# Shaping a minibinder for UPF0201 protein TCELL_0077

Our target is UPF0201 protein TCELL_0077, from Desulfurococcaceae.

Target sequence: MPRVTVEAEVRPTESVEKVKRAVQNFFAGDLLVLEVREGWFIVRGVSDSIESLRALRDRARAEGIEPALRSYLVKNRRGNTTSLMLHKQAAYVGRISLIDTPKESPLGPITITIEGDDLDQSIDYLTSS

Starting binder: SNLKITEEVIETQEIVAALFIADIKGGVKNPFKYAPVDEKVFAILLEEVVDKLSIEDVNTLASGLENKKILEVLKRRR

Here is the predicted structure of the unmutated complex.
């Protein structure tokens, strides 16, 4: 079974509820909010089902970016783990914008990590038409 | 928790202000619509950075934002 982990920072000018909404546009699961230091939080979720990312799959299909998403996930593969970073502002409005470095999202990205023995099946799920 | 005005808080506000200035110059209407930014917190923190903004940047923000508290802060600078 895959492990899906999602994480995003909530910087001082940001709203915890709005950042949670940005994450929930693509991740179905319970979210914990952890204060890292005064005024600075992390939103984190964990799921044991790739179906927690159904909305990501559906949006990738709607935008026609399945090949690009597959290439991105294969490129980022390390053993039984892969990851993607989403531009947080794009995610807030329900759009996929895959980024290569955290700085491309000015107040930090949404990071999704997928781990498991069956990683190819998880990648196939997310990038199927 | 209480928001303390730290260097990191000021830096974050400067980043958001710069993003909104760029958005407005590019024709974006209501940049708060496209970012998970707390409008109330932005208004409060703007008081801390407004004196560091150029008059051009102040005018840009005032032309593109509608929040009364924000506009009051920008007017006091000018």
């Amino acid at each position: 079974m895959p492990r899906v982990t999602v994480e995003a920072e909530v910087r001082p000018t940001e709203s915890v509820e709005k950042v949670k909404r940005a994450v929930q546009n693509f991740f179905a699961g319970d979210l914990l909010v952890l204060e890292v230091r005064e005024g600075w939080f992390i939103v984190r979720g964990v799921s044991d089902s790739i179906e927690s990312l159904r909305a990501l799959r559906d949006r990738a299909r709607a935008e026609g970016i399945e090949p690009a998403l597959r290439s991105y996930l294969v490129k980022n593969r390390r053993g039984n783990t892969t990851s993607l970073m989403l531009h947080k502002q794009a995610a807030y409005v329900g759009r996929i914008s895959l980024i290569d470095t955290p700085k491309e999202s000015p107040l930090g990205p949404i990071t999704i990590t997928i781990e498991g023995d069956d990683l190819d099946q998880s990648i196939d799920y997310l990038t199927s038409s | 928790s209480n928001l303390k005005i730290t260097e990191e808080v000021i830096e974050t506000q400067e980043i958001v202000a710069a993003l909104f200035i760029a958005d407005i110059k590019g024709g974006v209407k209501n940049p708060f619509k496209y970012a998970p930014v707390d409008e109330k917190v932005f208004a409060i923190l703007l008081e801390e950075v407004v004196d560091k903004l150029s008059i051009e940047d102040v005018n840009t923000l005032a032309s593109g934002l509608e929040n009364k508290k924000i506009l009051e802060v920008l007017k006091r600078r000018r």

Every structure and every change in binding we discuss is computed; none has been measured.

## Trial 1: p.Ala35Trp

We begin with p.Ala35Trp, in a binder loop, and predicted affinity rises. Alanine rests against target Gln89; tryptophan keeps that contact and also reaches target Pro106. Next door, the backbone of binder Tyr34 gains a hydrogen bond to Gln89. The large ring probably covers surface that a methyl group cannot. This becomes the running best.

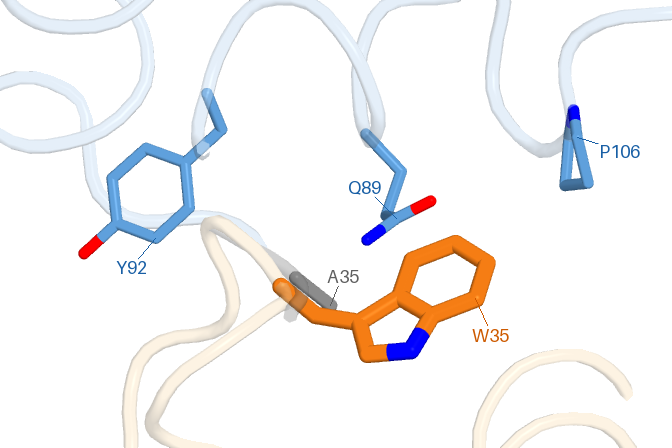
Here is p.Ala35Trp, old side chain gray and new one orange, with target Gln89, Tyr92 and Pro106 in blue. These views use one predicted model apiece and draw its polar contacts as dashes; a bond that most other predictions lack is treated as absent in the text.

## Trial 2: p.Pro36Ala

One step along the loop, p.Pro36Ala ranks far worse. Proline sits against target Lys18, Val19 and Tyr92, and shares a backbone hydrogen bond with target Ser15. Alanine keeps all but Tyr92, while binder Thr12 and Tyr34 lose hydrogen bonds to the target. Proline's ring plausibly both fills this spot and stiffens the loop, and it stays.

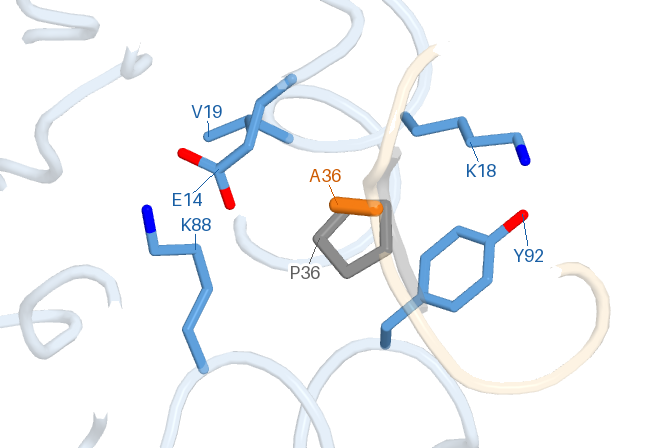
We see p.Pro36Ala among target Lys18, Val19, Lys88 and Tyr92.

## Trial 3: p.Glu8Ala

In the binder's first helix, p.Glu8Ala makes predicted binding weaker. Glutamate forms a salt bridge with target Arg37 and lies against target Trp40. Alanine has no charge to offer and only grazes the tryptophan. Either loss could matter, and Glu8 remains.

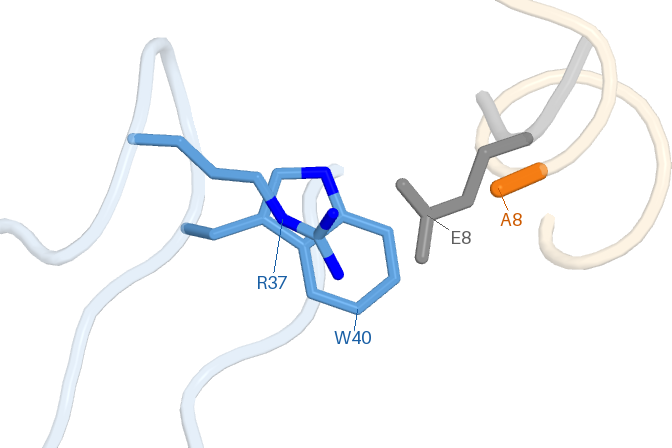
This is p.Glu8Ala beside target Arg37 and Trp40.

## Trial 4: p.Val37Arg

Back in the loop, with p.Val37Arg, predicted affinity falls sharply. Valine's backbone hydrogen-bonds to target Lys18, whereas the variant cannot be placed reliably on the target. A long, positive side chain may be unwelcome near that lysine, but we have no trustworthy contacts to confirm it. Valine stays.

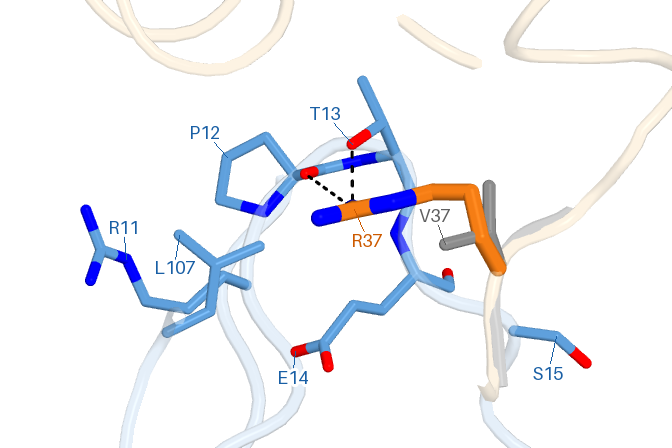
The view shows p.Val37Arg with target Arg11, Glu14, Ser15 and Leu107.

## Trial 5: p.Gln13Met

The first-helix replacement p.Gln13Met outperforms the running best in silico and is carried forward. Glutamine only brushes target Thr13, while methionine settles against it, perhaps because a nonpolar chain suits threonine's methyl group. Other contacts shift too: binder Thr12 trades its hydrogen bond to target Arg11 for packing, and binder Trp35 loses target Pro106.

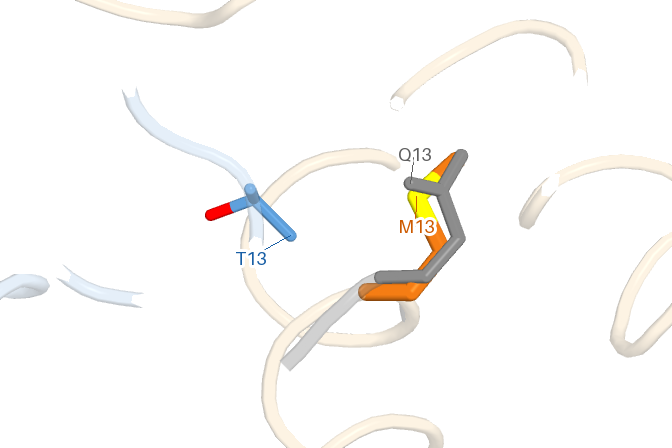
Here p.Gln13Met appears beside target Thr13.

## Trial 6: p.Pro36Leu

With p.Pro36Leu in the loop, predicted binding is much weaker. Proline nestles against target Lys18, Val19 and Tyr92, but leucine yields no dependable complex. Both a smaller and a larger side chain have now fared poorly, suggesting that proline's shape and backbone constraint matter more than greasiness. The running best stands.

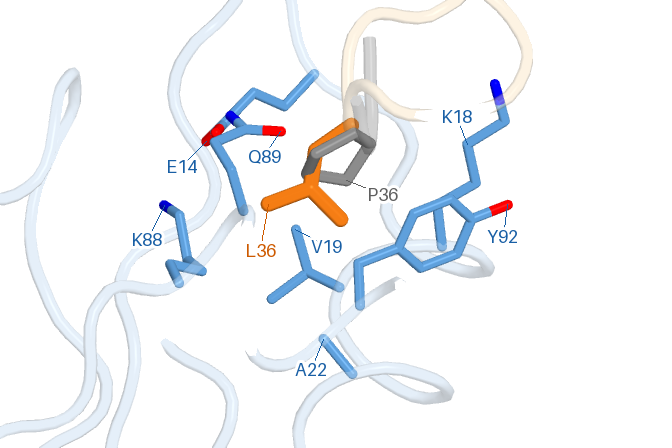
Target Lys18, Val19, Gln89 and Tyr92 are drawn around p.Pro36Leu.

## Trial 7: p.Asp38His

Further along the loop, p.Asp38His ranks far worse and is dropped. Both residues share a backbone hydrogen bond with target Thr13 and touch target Ser15; only the contact with target Glu14 disappears. That hardly explains so large a fall, though aspartate's size or charge may help shape the loop.

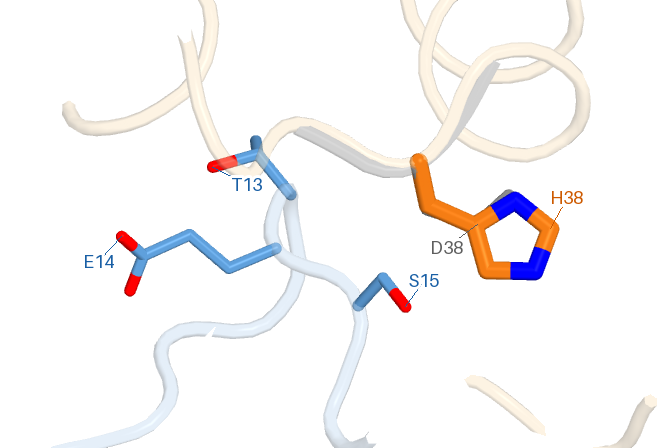
We see p.Asp38His with target Thr13, Glu14 and Ser15.

## Trial 8: p.Trp35Asn

Next comes p.Trp35Asn, and predicted affinity falls steeply. The loop's tryptophan leans on target Gln89; with asparagine, the binder's placement becomes uncertain. Tryptophan has now outranked two smaller residues, consistent with a preference for a broad ring, and it stays.

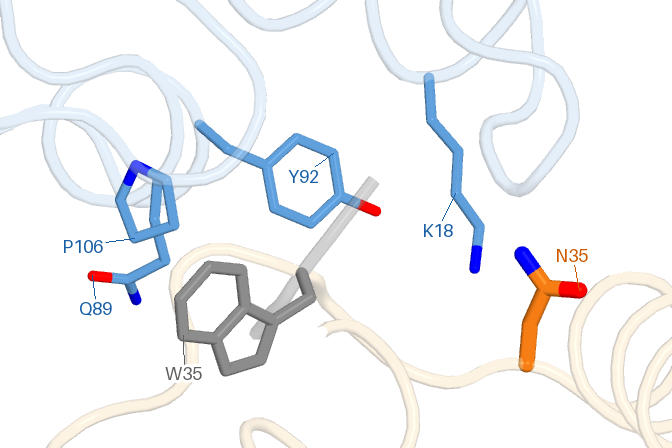
The p.Trp35Asn variant is laid onto the earlier design's pose, beside target Lys18, Gln89, Tyr92 and Pro106.

## Trial 9: p.Leu45Met

In the binder's second helix, p.Leu45Met underperforms in silico. Methionine makes fuller contact with target Thr13 than leucine does, but binder Thr12 shifts from that residue to target Pro12. The rearrangement may cost more than the new contact earns. Leucine is retained.

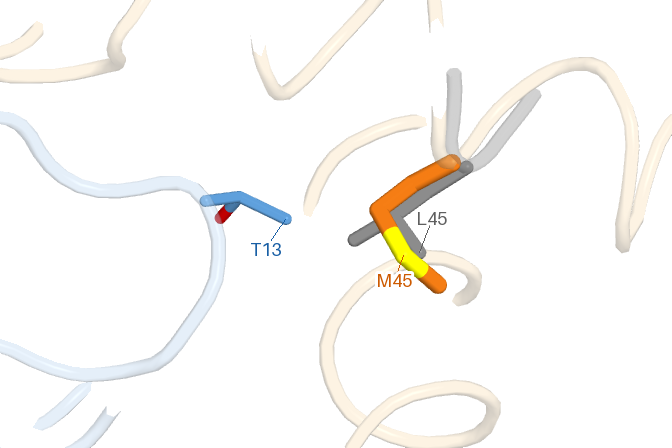
This is p.Leu45Met next to target Thr13.

## Trial 10: p.Glu8Gln + p.Leu45Gly

With one replacement in each of these helices, p.Glu8Gln + p.Leu45Gly ranks worse. Glutamine still lies against target Trp40 but gives up the salt bridge to target Arg37. Glycine loses leucine's faint contact with target Thr13, which also exchanges binder Val16 for Val41 as a partner. The lost charge echoes trial 3, but glycine can destabilize a helix, so we cannot divide the blame. Neither is kept.

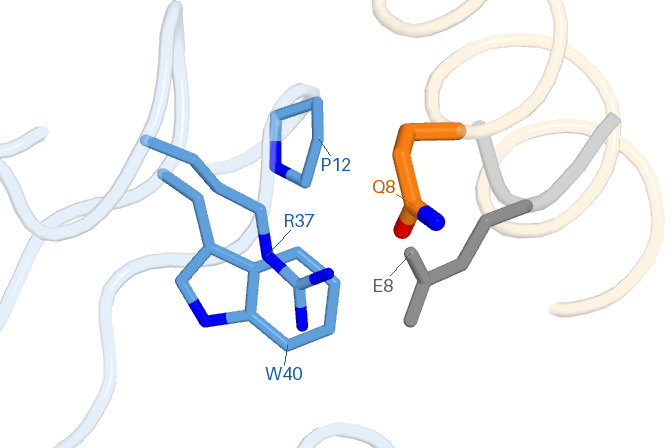
The p.Glu8Gln replacement is shown with target Pro12, Arg37 and Trp40.

## Trial 11: p.Thr12Glu + p.Ile15Lys

Now take p.Thr12Glu + p.Ile15Lys, both in the first helix: predicted binding is much stronger. Threonine rests against target Arg11 and Thr13; glutamate forms a salt bridge with Arg11 and meets target Trp40. Isoleucine scarcely reaches target Pro106, whereas lysine hydrogen-bonds to its backbone, despite lying near the similarly charged Arg11. Target Leu107, meanwhile, gains binder Leu19 and Trp35 and loses binder Val16.

Longer, polar side chains seem to suit this patch, though neither replacement can claim the gain alone. Both enter the running best.

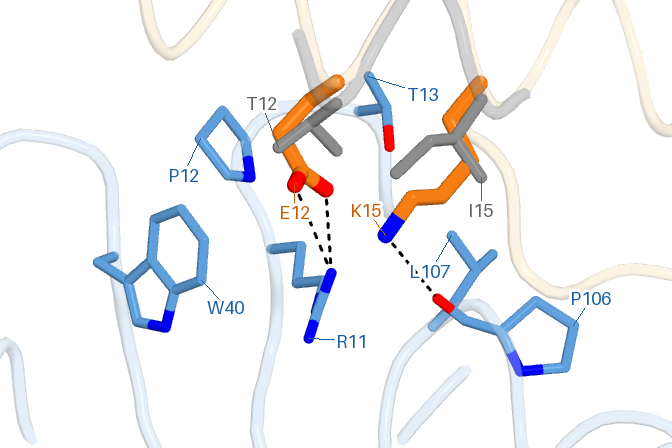
We see p.Thr12Glu + p.Ile15Lys with target Arg11, Trp40, Pro106 and Leu107.

## Trial 12: p.Lys4Ala + p.Glu8Asp

After p.Lys4Ala + p.Glu8Asp, predicted affinity is essentially unchanged. In the binder's opening loop, alanine loses most of lysine's contact with target Glu38. Aspartate loses target Trp40 but preserves the salt bridge with target Arg37. Taken with trials 3 and 10, this suggests that charge matters more than length at binder position 8. The pair is not adopted.

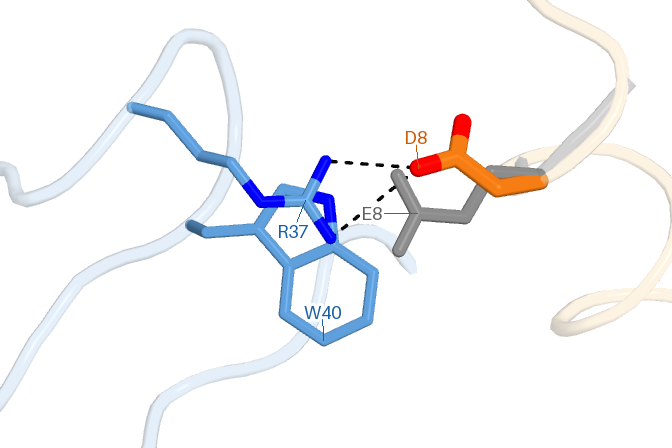
Here is p.Glu8Asp with target Arg37 and Trp40.

## Trial 13: p.Glu12Gln

Returning to the first helix, p.Glu12Gln ranks about the same. The salt bridge to target Arg11 becomes a hydrogen bond, contact with target Trp40 persists, and binder Trp35 regains target Pro106. So the gain in trial 11 apparently does not require a negative charge here. The running best keeps glutamate.

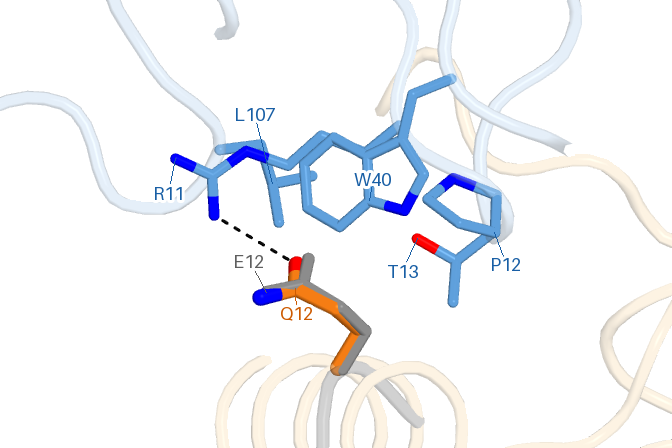
Target Arg11, Thr13 and Trp40 accompany p.Glu12Gln.

## Trial 14: p.Val41Ile

Under p.Val41Ile, in the second helix, predicted binding holds steady. Valine skims target Pro12 and Thr13, and isoleucine adds only a glancing contact with target Glu14. The extra carbon probably buries too little to matter. Valine remains.

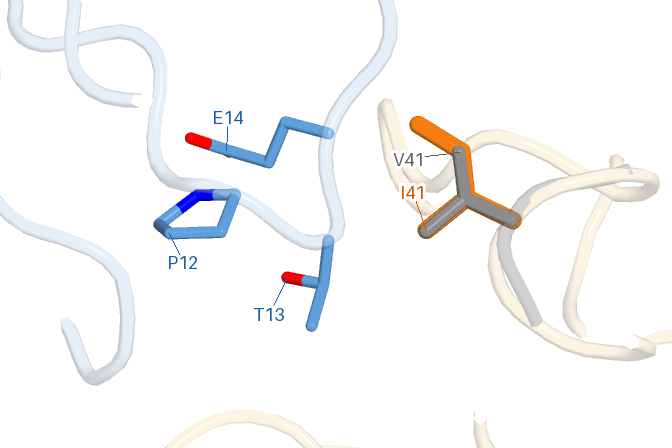
This is p.Val41Ile near target Pro12, Thr13 and Glu14.

## Trial 15: p.Leu3Tyr

In the opening loop, p.Leu3Tyr performs on a par with the running best in silico. Leucine hardly meets target Pro12; tyrosine lies against target Gly39, while binder Phe32 loses its backbone hydrogen bond to target Lys18. These changes may cancel, or both may be minor. Leucine stays.

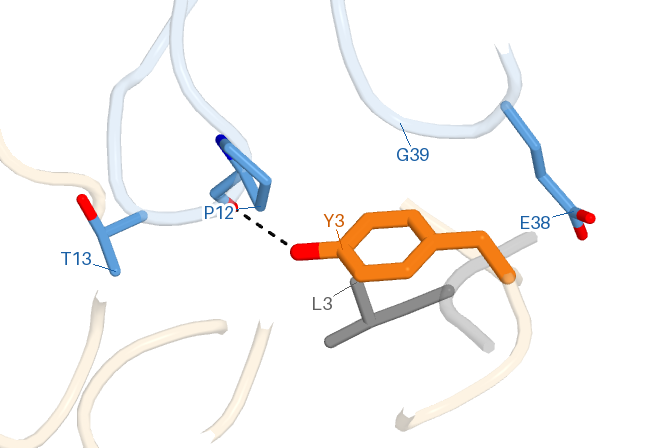
We see p.Leu3Tyr with target Pro12, Glu38 and Gly39.

## Trial 16: p.Lys33Glu

Reversing a loop charge with p.Lys33Glu leaves predicted affinity about where it was. Either side chain only grazes target Tyr92 and Val93, so its charge probably has little to act on. The replacement is not carried forward.

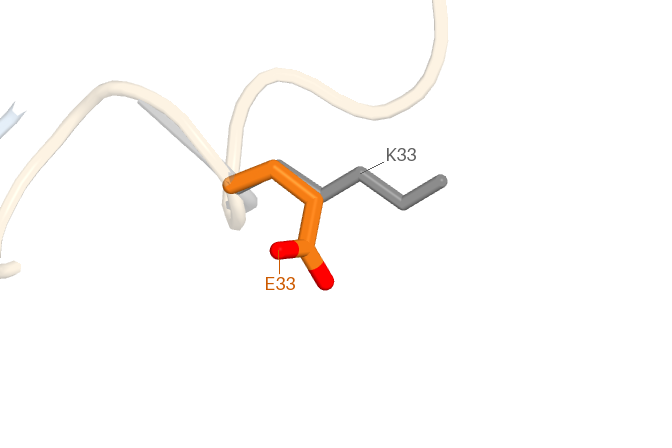
Here is p.Lys33Glu, with no target residue close enough to be drawn.

## The overall best: p.Thr12Glu + p.Gln13Met + p.Ile15Lys + p.Ala35Trp

The design from trial 11 is our overall best. It ranks far better than the start, and its interface is predicted with confidence.

Final binder: SNLKITEEVIEEMEKVAALFIADIKGGVKNPFKYWPVDEKVFAILLEEVVDKLSIEDVNTLASGLENKKILEVLKRRR

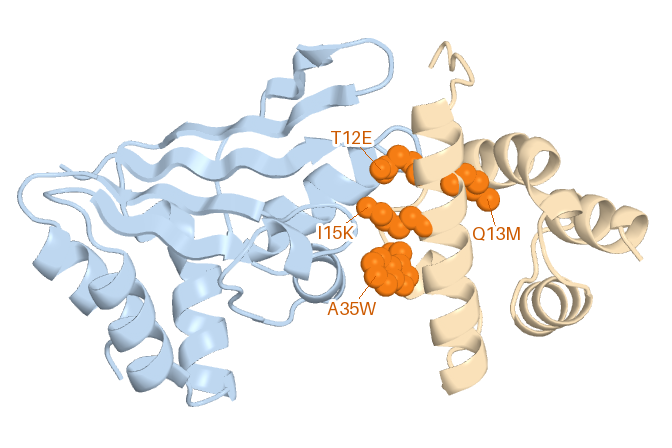
The whole final complex shows the target in pale blue, the binder in pale orange and the changed side chains as orange spheres.

So what does this target want? The predictions favor two gripping regions. One is the binder loop, with a large aromatic at 35 against target Gln89 and Leu107, and proline at 36 against target Lys18, Val19, Lys88 and Tyr92. Binder Val37 and Asp38 are each preferred to the one alternative tried. The loop's backbone hydrogen-bonds to target Thr13, Ser15, Lys18 and Gln89, so preserving its shape probably matters.

The other is the binder's first helix. Here the predictions favor an acid at 8 for target Arg37, and methionine over glutamine at 13, although that methionine is not among the final design's main contacts. They also favor glutamate or glutamine at 12, facing target Arg11 and Trp40, together with lysine at 15 reaching the backbone of target Pro106. Binder Val9, Val16 and Leu19 supply nonpolar contacts but remain untested.

The replacements tried at binder positions 3, 4, 33 and 41 bring no evident gain. What the predictions discourage is removing the charge at 8, putting methionine at 45 and, above all, disturbing the loop with a small residue at 35, a substitute for proline at 36, arginine at 37 or histidine at 38.